Tuning a minibinder against a PemK/MazF family toxin

The target is a bacterial PemK/MazF family toxin from a type II toxin-antitoxin system.

Target sequence: MANQPLKCGDVILINLPSHNPRGHEQEGKRPAVIIGVPSGDVRYLVAIVVPLTTQFGVWARKNPTLYPNIQAGTAGLTQTSVALCDQIRAVDMQRVIGYLGSLSSVEYMPIIEGLRQILGLQQ

Starting binder: MARRLYRRLRRIARRSPEEAEEYAERELNRGAARGELSEDLQDLYRWFRGFREQGLNARIYLRSAFRVLERELRR

The predicted pose of the binder on its target:
Amino acid sequence: MANQPLKCGDVILINLPSHNPRGHEQEGKRPAVIIGVPSGDVRYLVAIVVPLTTQFGVWARKNPTLYPNIQAGTAGLTQTSVALCDQIRAVDMQRVIGYLGSLSSVEYMPIIEGLRQILGLQQ
Amino acid sequence: MARRLYRRLRRIARRSPEEAEEYAERELNRGAARGELSEDLQDLYRWFRGFREQGLNARIYLRSAFRVLERELRR
């Protein structure tokens, strides 16, 4: 079995690239939740992540399924954050710059539910 | 072990963050070998060792280590 460095539910610090022209994609150093790590022999070590933000307002409360709340203190986060399920993305593991902690199953599942919704997955 | 490790890391980090990272790695290796790591420190160690085993140039960032240690000390 391949020895994977990360598991689903890990919260990491990543450095996301900037864009020109700039859009609304998240950029720079920020926490993210690992939601996918490929197994077996892979061409490149790429993880699937959902970025987190502390910069949220009424828009997150209006769509709590897509933007689940993660309480301060969870998984090494110092501030309450929301997961941006609509910003799910692949990142090369070389962009990982730190480990913050891991979510419990109860904390992780709301993110999976938001992803199920935006990706159109049933169940 | 958490209190002693935390205090030493802070002292070394003032002088050299690189030396502090090396010290943290040695202490996590030692603790893992002795079965002395807390669950949170085991997760931190797994992350670090896993990157090393995959050939990635991974480092334990001091802030990650400090967050874990501070959580342990607040208990």
């Amino acid at each position: 079995m391949a020895n994977q460095p990360l598991k689903c539910g890990d919260v990491i610090l990543i450095n996301l690239p900037s864009h020109n022209p700039r859009g609304h994609e998240q950029e720079g150093k920020r926490p993210a939740v690992i939601i996918g790590v490929p197994s077996g022999d892979v061409r490149y070590l790429v993880a699937i992540v959902v970025p987190l933000t502390t910069q949220f307002g009424v828009w997150a409360r209006k769509n709590p399924t897509l933007y689940p709340n993660i309480q301060a203190g969870t998984a090494g986060l110092t501030q309450t954050s929301v997961a941006l399920c609509d910003q799910i993305r692949a990142v090369d593991m070389q962009r990982v710059i730190g480990y913050l902690g891991s979510l419990s199953s109860v904390e992780y599942m709301p993110i999976i539910e938001g992803l199920r919704q935006i990706l159109g997955l049933q169940q | 072990m958490a209190r002693r490790l935390y205090r030493r890391l802070r002292r070394i980090a003032r002088r050299s963050p690189e030396e502090a990272e090396e010290y943290a790695e040695r202490e996590l290796n030692r603790g893992a070998a002795r079965g002395e790591l807390s669950e949170d420190l085991q997760d931190l160690y797994r992350w670090f060792r896993g990157f090393r085993e995959q050939g990635l140039n991974a480092r334990i960032y001091l802030r990650s280590a400090f967050r874990v240690l501070e959580r342990e000390l607040r208990r």

All structures and effects described here come from computer predictions, and none has been confirmed by experiment.

Candidate 1. Leu44Gly removes a side chain from the binder's third helix. The starting design, which is the first reference, has no reliable placement on the target, so Leu44 has no known partner there. The candidate ranks worse and also lacks a dependable pose. Glycine tends to destabilize helices, which could be the cost.

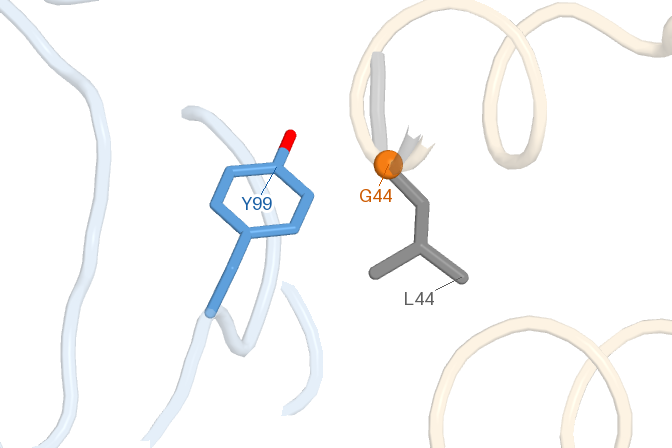
Leu44Gly near target Tyr99, with the old side chain in gray, the new one in orange and target residues in blue. Each close-up shows one of several predicted models, with close polar atoms joined by dashes; the text counts only contacts that most of the models share.

Candidate 2. Leu56Ala/Arg71Asn shortens one binder residue in the loop after helix 3 and another in helix 4, neither with established contacts. The calculation disfavors the pair. The placement stays uncertain, and the two effects cannot be separated.

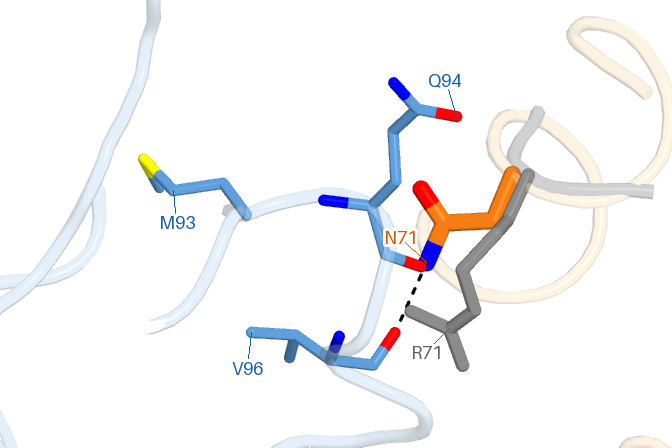
Arg71Asn with target Met93, Gln94 and Val96, the old binder laid onto the new pose.

Candidate 3. Asp43His replaces an acid in binder helix 3, whose partners are unknown, with a larger, mostly neutral ring. This is predicted to weaken binding. No trustworthy pose emerges, so contacts cannot explain why.

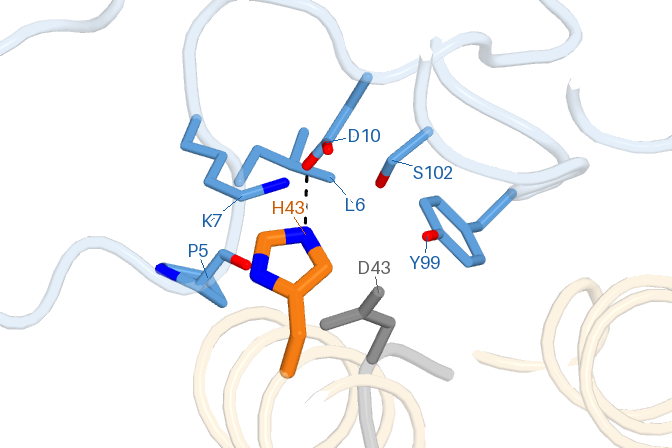
Asp43His with target Pro5, Leu6, Lys7, Asp10, Tyr99 and Ser102.

Candidate 4. Leu44Ile keeps the size and hydrophobicity of this unplaced binder residue but moves its branch next to the backbone. It ranks worse, and the pose remains unresolved. Both isoleucine and glycine suit a helix less well than leucine, which may account for both results at this position.

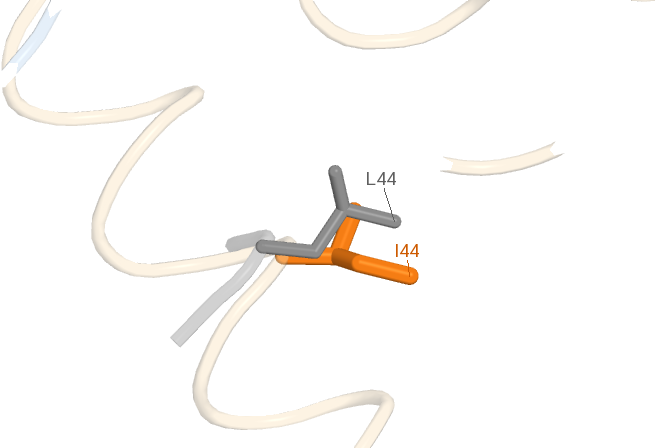
Leu44Ile, the old binder laid onto the new pose, with no target residue near enough to draw.

Candidate 5. Asp43Gly/Arg71Glu strips a side chain from binder helix 3 and reverses a charge in helix 4. Neither original residue has an assignable contact. The combination is predicted to diminish binding, and with the placement still in doubt, the cause is unclear.

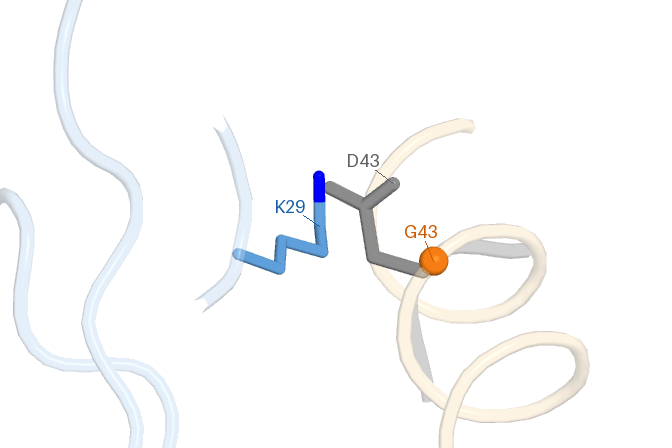
Asp43Gly with target Lys29, the old binder laid onto the new pose.

Candidate 6. Leu28Phe/Tyr61Leu adds an aromatic ring to binder helix 2 and takes one from helix 4, again at sites without known partners. It is disfavored by the calculation. The binder still finds no convincing position, and the starting design remains the reference.

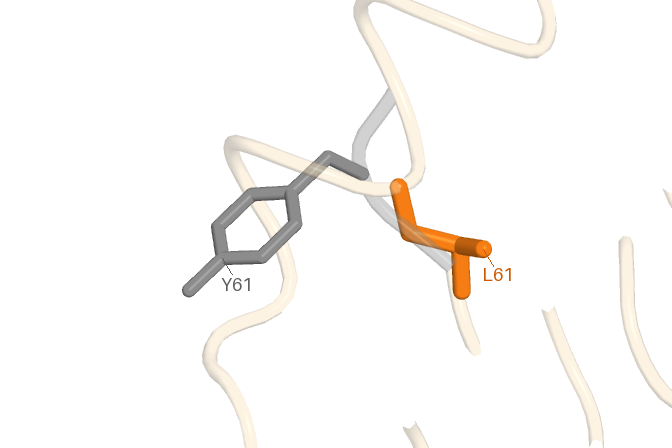
Tyr61Leu, the old binder laid onto the new pose, with no target residue in drawing range.

Candidate 7. Gly50Val puts a small hydrophobic side chain into binder helix 3, where the glycine has no defined contact. The modelled interface improves, and this becomes the reference. The binder now takes a credible pose, with Val50 resting against Pro5 and Leu6 in a loop near the target's N-terminus. Valine probably supplies the nonpolar surface that those residues need and glycine lacks.

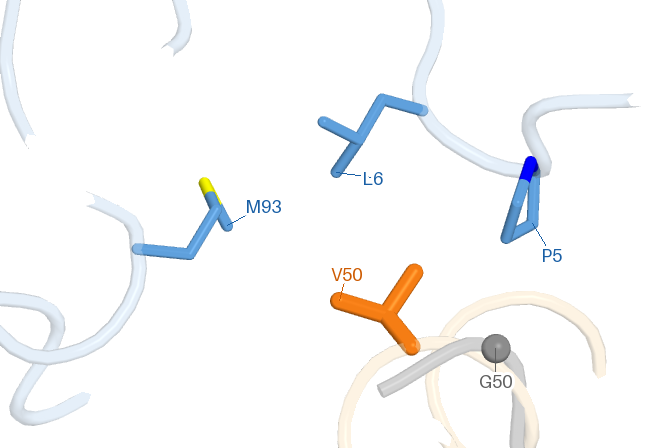
Gly50Val with target Pro5, Leu6 and Met93.

Candidate 8. Val50Leu/Glu53Met alters neighboring turns of binder helix 3. In the reference, Val50 lies against target Pro5 and Leu6, while Glu53 only grazes Pro5. The candidate ranks far worse, and the reliable pose disappears. Leucine may be too long for the space that valine fills, although the methionine could equally be responsible.

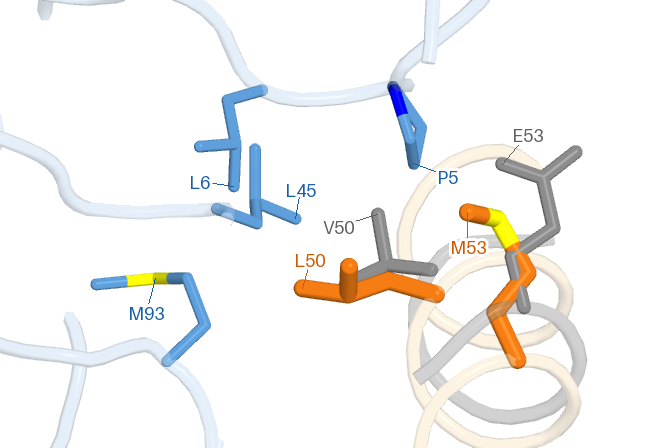
Val50Leu and Glu53Met with target Pro5, Leu6, Leu45 and Met93.

Candidate 9. Val50Gly/Ile60Leu changes the binder's contact with target Pro5 and Leu6, along with a helix 4 residue that leans on Ile97 in a target strand. Binding is predicted to weaken, and the placement becomes uncertain again. The design also lacked a clear pose before it gained the valine, so that loss is a plausible cause. The contribution of Ile60Leu is unknown.

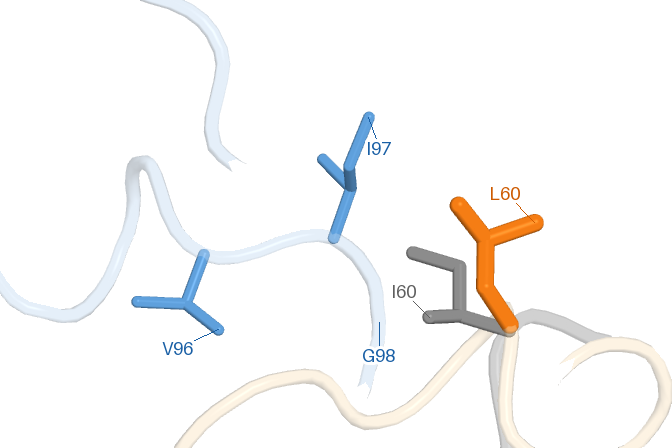
Ile60Leu with target Val96, Ile97 and Gly98.

Candidate 10. Asp43Asn/Glu53Ser removes two negative charges from binder helix 3. Asp43 forms a salt bridge with target Lys7, and Glu53 brushes target Pro5. The calculation favors the pair, and both mutations pass into the new reference. Asn43 lightly touches target Tyr99 and Ser102, while Ser53 has no persistent partner. Elsewhere, binder Arg67 gains a hydrogen bond to the Tyr99 backbone, and binder Arg49 leaves Pro5. The salt bridge evidently can be spared, perhaps because the binder settles more comfortably along the Tyr99 strand, but neither mutation can be credited alone.

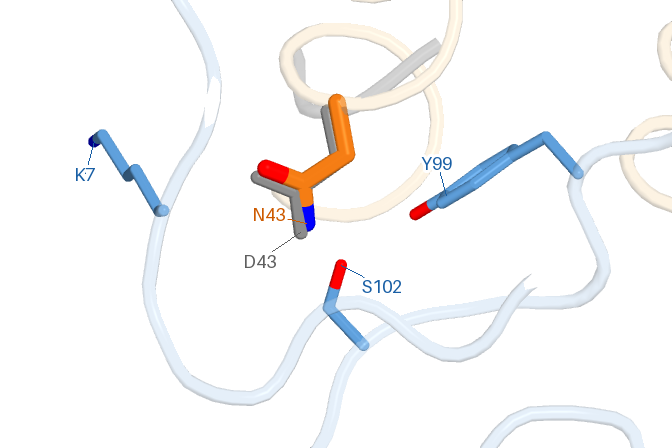
Asp43Asn with target Lys7, Tyr99 and Ser102.

Candidate 11. Glu21Ala/Asn29Glu changes two residues in binder helix 2 that make no lasting contact with the target. It is predicted to boost binding greatly and takes over as the reference. The new residues also stay off the target, yet the interface shifts. Binder Trp47 now meets target Val96, and binder Gln54 trades a backbone hydrogen bond with target Gln94 for packing against it. Binder Arg63 bonds to the backbone of target Ile97, while the bond from Arg67 to target Tyr99 goes. The effect looks indirect: alanine and glutamate are both good helix formers, and a steadier helix 2 might position the binding helices better.

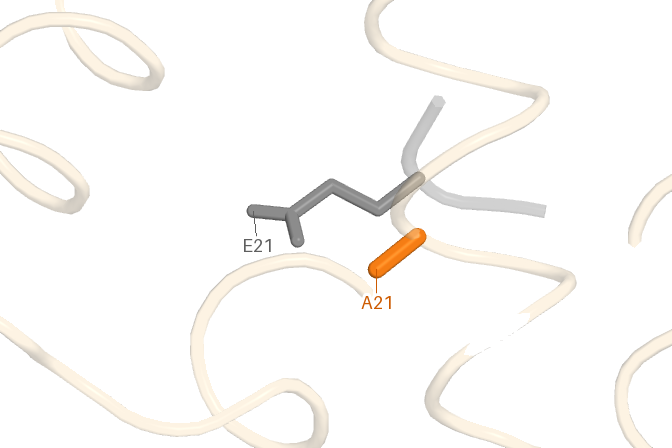
Glu21Ala, with no target residue close enough to be shown.

Candidate 12. Val50Gly, by itself, deletes the binder side chain that sits on target Pro5 and Leu6. The modelled interface deteriorates sharply. Gly50 keeps only a faint touch on Pro5. Binder Trp47 loses target Val96 and binder Gln54 loses target Met93 and Gln94, although binder Phe51 picks up Val96. This single mutation isolates the value of the valine, which appears to seat the surrounding helix as well as make its own contacts.

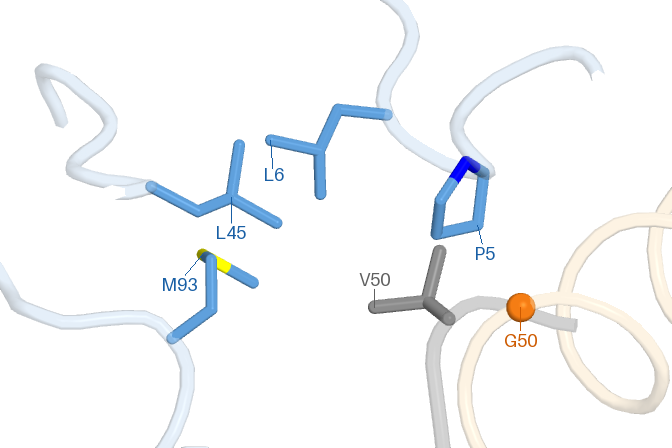
Val50Gly with target Pro5, Leu6, Leu45 and Met93.

Candidate 13. Ala32Ser/Val50Gly combines a polar substitution in binder helix 2, where Ala32 has no regular target partner, with removal of the valine that covers target Pro5 and Leu6. A large drop in binding is predicted. Ser32 makes no stable contact, and Gly50 just skims target Asn3 and Pro5. Binder Trp47 loses its hydrogen bond to target Asp10 and its packing on Asp10 and Ile34. Since Val50Gly is so costly alone, there is no need to blame the serine.

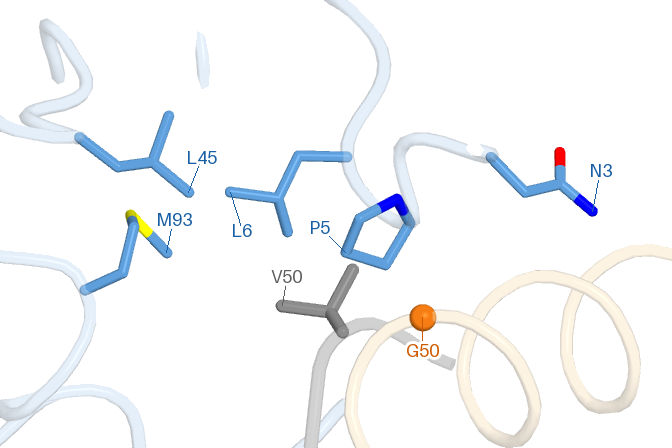
Val50Gly with target Asn3, Pro5, Leu6, Leu45 and Met93.

Candidate 14. Gln54Met/Tyr61Phe makes two binder residues less polar. Gln54, late in helix 3, lies against Met93 and Gln94 in a target helix, while Tyr61 in helix 4 has no consistent target contact. The calculation strongly disfavors this candidate. Met54 retains only Met93, and Phe61 stays off the target. Binder Leu56 lets go of target Gln94 and Val96, and binder Phe51 gains packing on target Tyr99 as Asn43 loses it. A polar amide may suit the area around Gln94 better than methionine does, though the missing tyrosine hydroxyl could also matter within the binder.

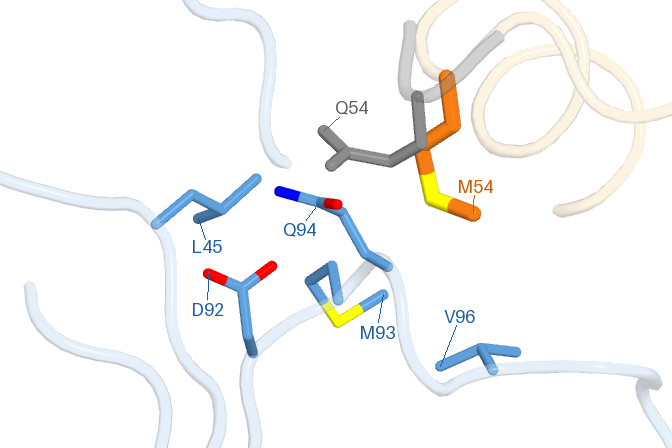
Gln54Met with target Leu45, Asp92, Met93, Gln94 and Val96.

Candidate 15. Val50Gly/Gln54Met changes both the binder residue on target Pro5 and Leu6 and the one on target Met93 and Gln94. It ranks much worse than the reference. Gly50 hardly reaches Pro5, and Met54 moves over to target Leu45. Binder Asn43 loses target Tyr99, and binder Trp47 loses its packing and hydrogen bond with target Asp10. Helix 3 seems to slip without the valine, and methionine does not compensate.

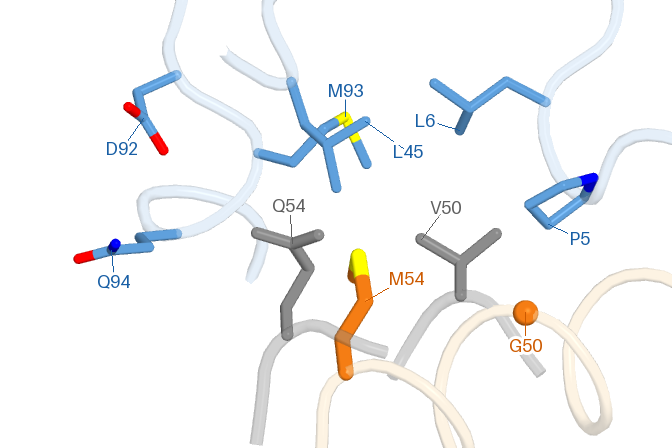
Gln54Met and Val50Gly with target Pro5, Leu6, Leu45, Asp92, Met93 and Gln94.

Candidate 16. Val50Gly/Tyr61Phe takes away the binder's side chain against target Pro5 and Leu6, plus the hydroxyl of a tyrosine with no steady target partner. The result is a marked weakening of predicted binding. Gly50 only brushes target Gln4 and Pro5, and Phe61 makes no lasting contact. Binder Phe51 reaches target Leu6 and Met93, while binder Trp47 gains target Gly98 but gives up Ile34 and Asp10, including the hydrogen bond. The new aromatic contacts apparently cannot replace the arrangement that valine supports.

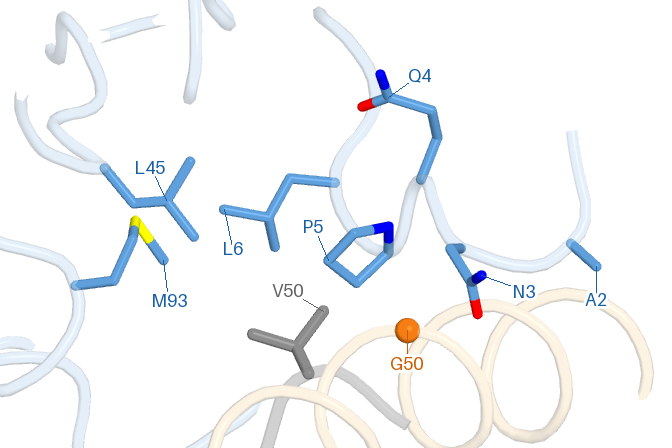
Val50Gly with target Ala2, Asn3, Gln4, Pro5, Leu6, Leu45 and Met93.

The best design overall is candidate 11, which carries Glu21Ala/Asn29Glu/Asp43Asn/Gly50Val/Glu53Ser. It ranks far better than the start and has a confidently predicted interface.

Final binder: MARRLYRRLRRIARRSPEEAAEYAERELERGAARGELSEDLQNLYRWFRVFRSQGLNARIYLRSAFRVLERELRR

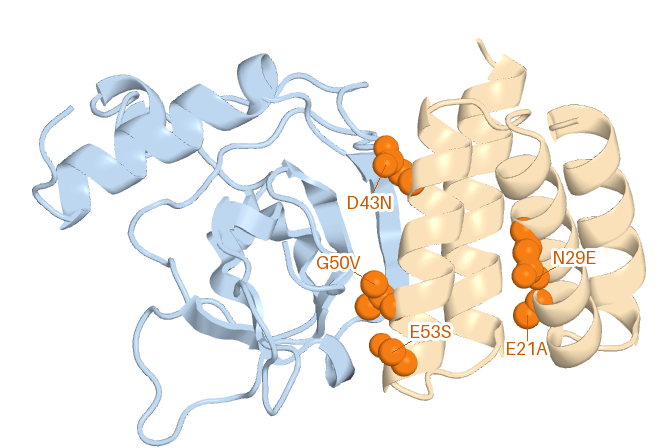
The whole final complex, with the target in pale blue, the binder in pale orange and the side chains that differ from the start as orange spheres.

The predictions favor a binder whose third helix brings a compact hydrophobic side chain, valine at position 50, against target Pro5 and Leu6. Beside it, the large ring of binder Trp47 lies among target Leu6, Ile12, Ile34, Met93, Val96 and Tyr99 and hydrogen bonds to Asp10. Binder Arg46 forms a salt bridge with that same aspartate and bonds to the Pro5 backbone, despite sitting near the positive charge of target Lys7. Further along, the binder's polar Gln54 rests on target Met93 and Gln94, and its nonpolar Leu56 on Gln94 and Val96.

Binder helix 4 follows the target strand from Ile97 to Leu100. Ile60 provides hydrophobic packing on Ile97, Arg63 and Ser64 hydrogen bond to the backbone of Ile97 and Tyr99, and Val68 contacts Tyr99. Binder Arg67 and Arg71 lie against target Leu100 and Gly76. Most of these roles are read from the modelled structure, with only Val50 isolated by a single mutation in a well-defined pose.

The calculations also favor neutral Asn43 and Ser53 as a pair, and Ala21 with Glu29 away from the interface. Above all, they argue against glycine at binder position 50. Val50Leu/Glu53Met and Gln54Met/Tyr61Phe are also best avoided, since making this helix more hydrophobic does not by itself guarantee stronger predicted binding.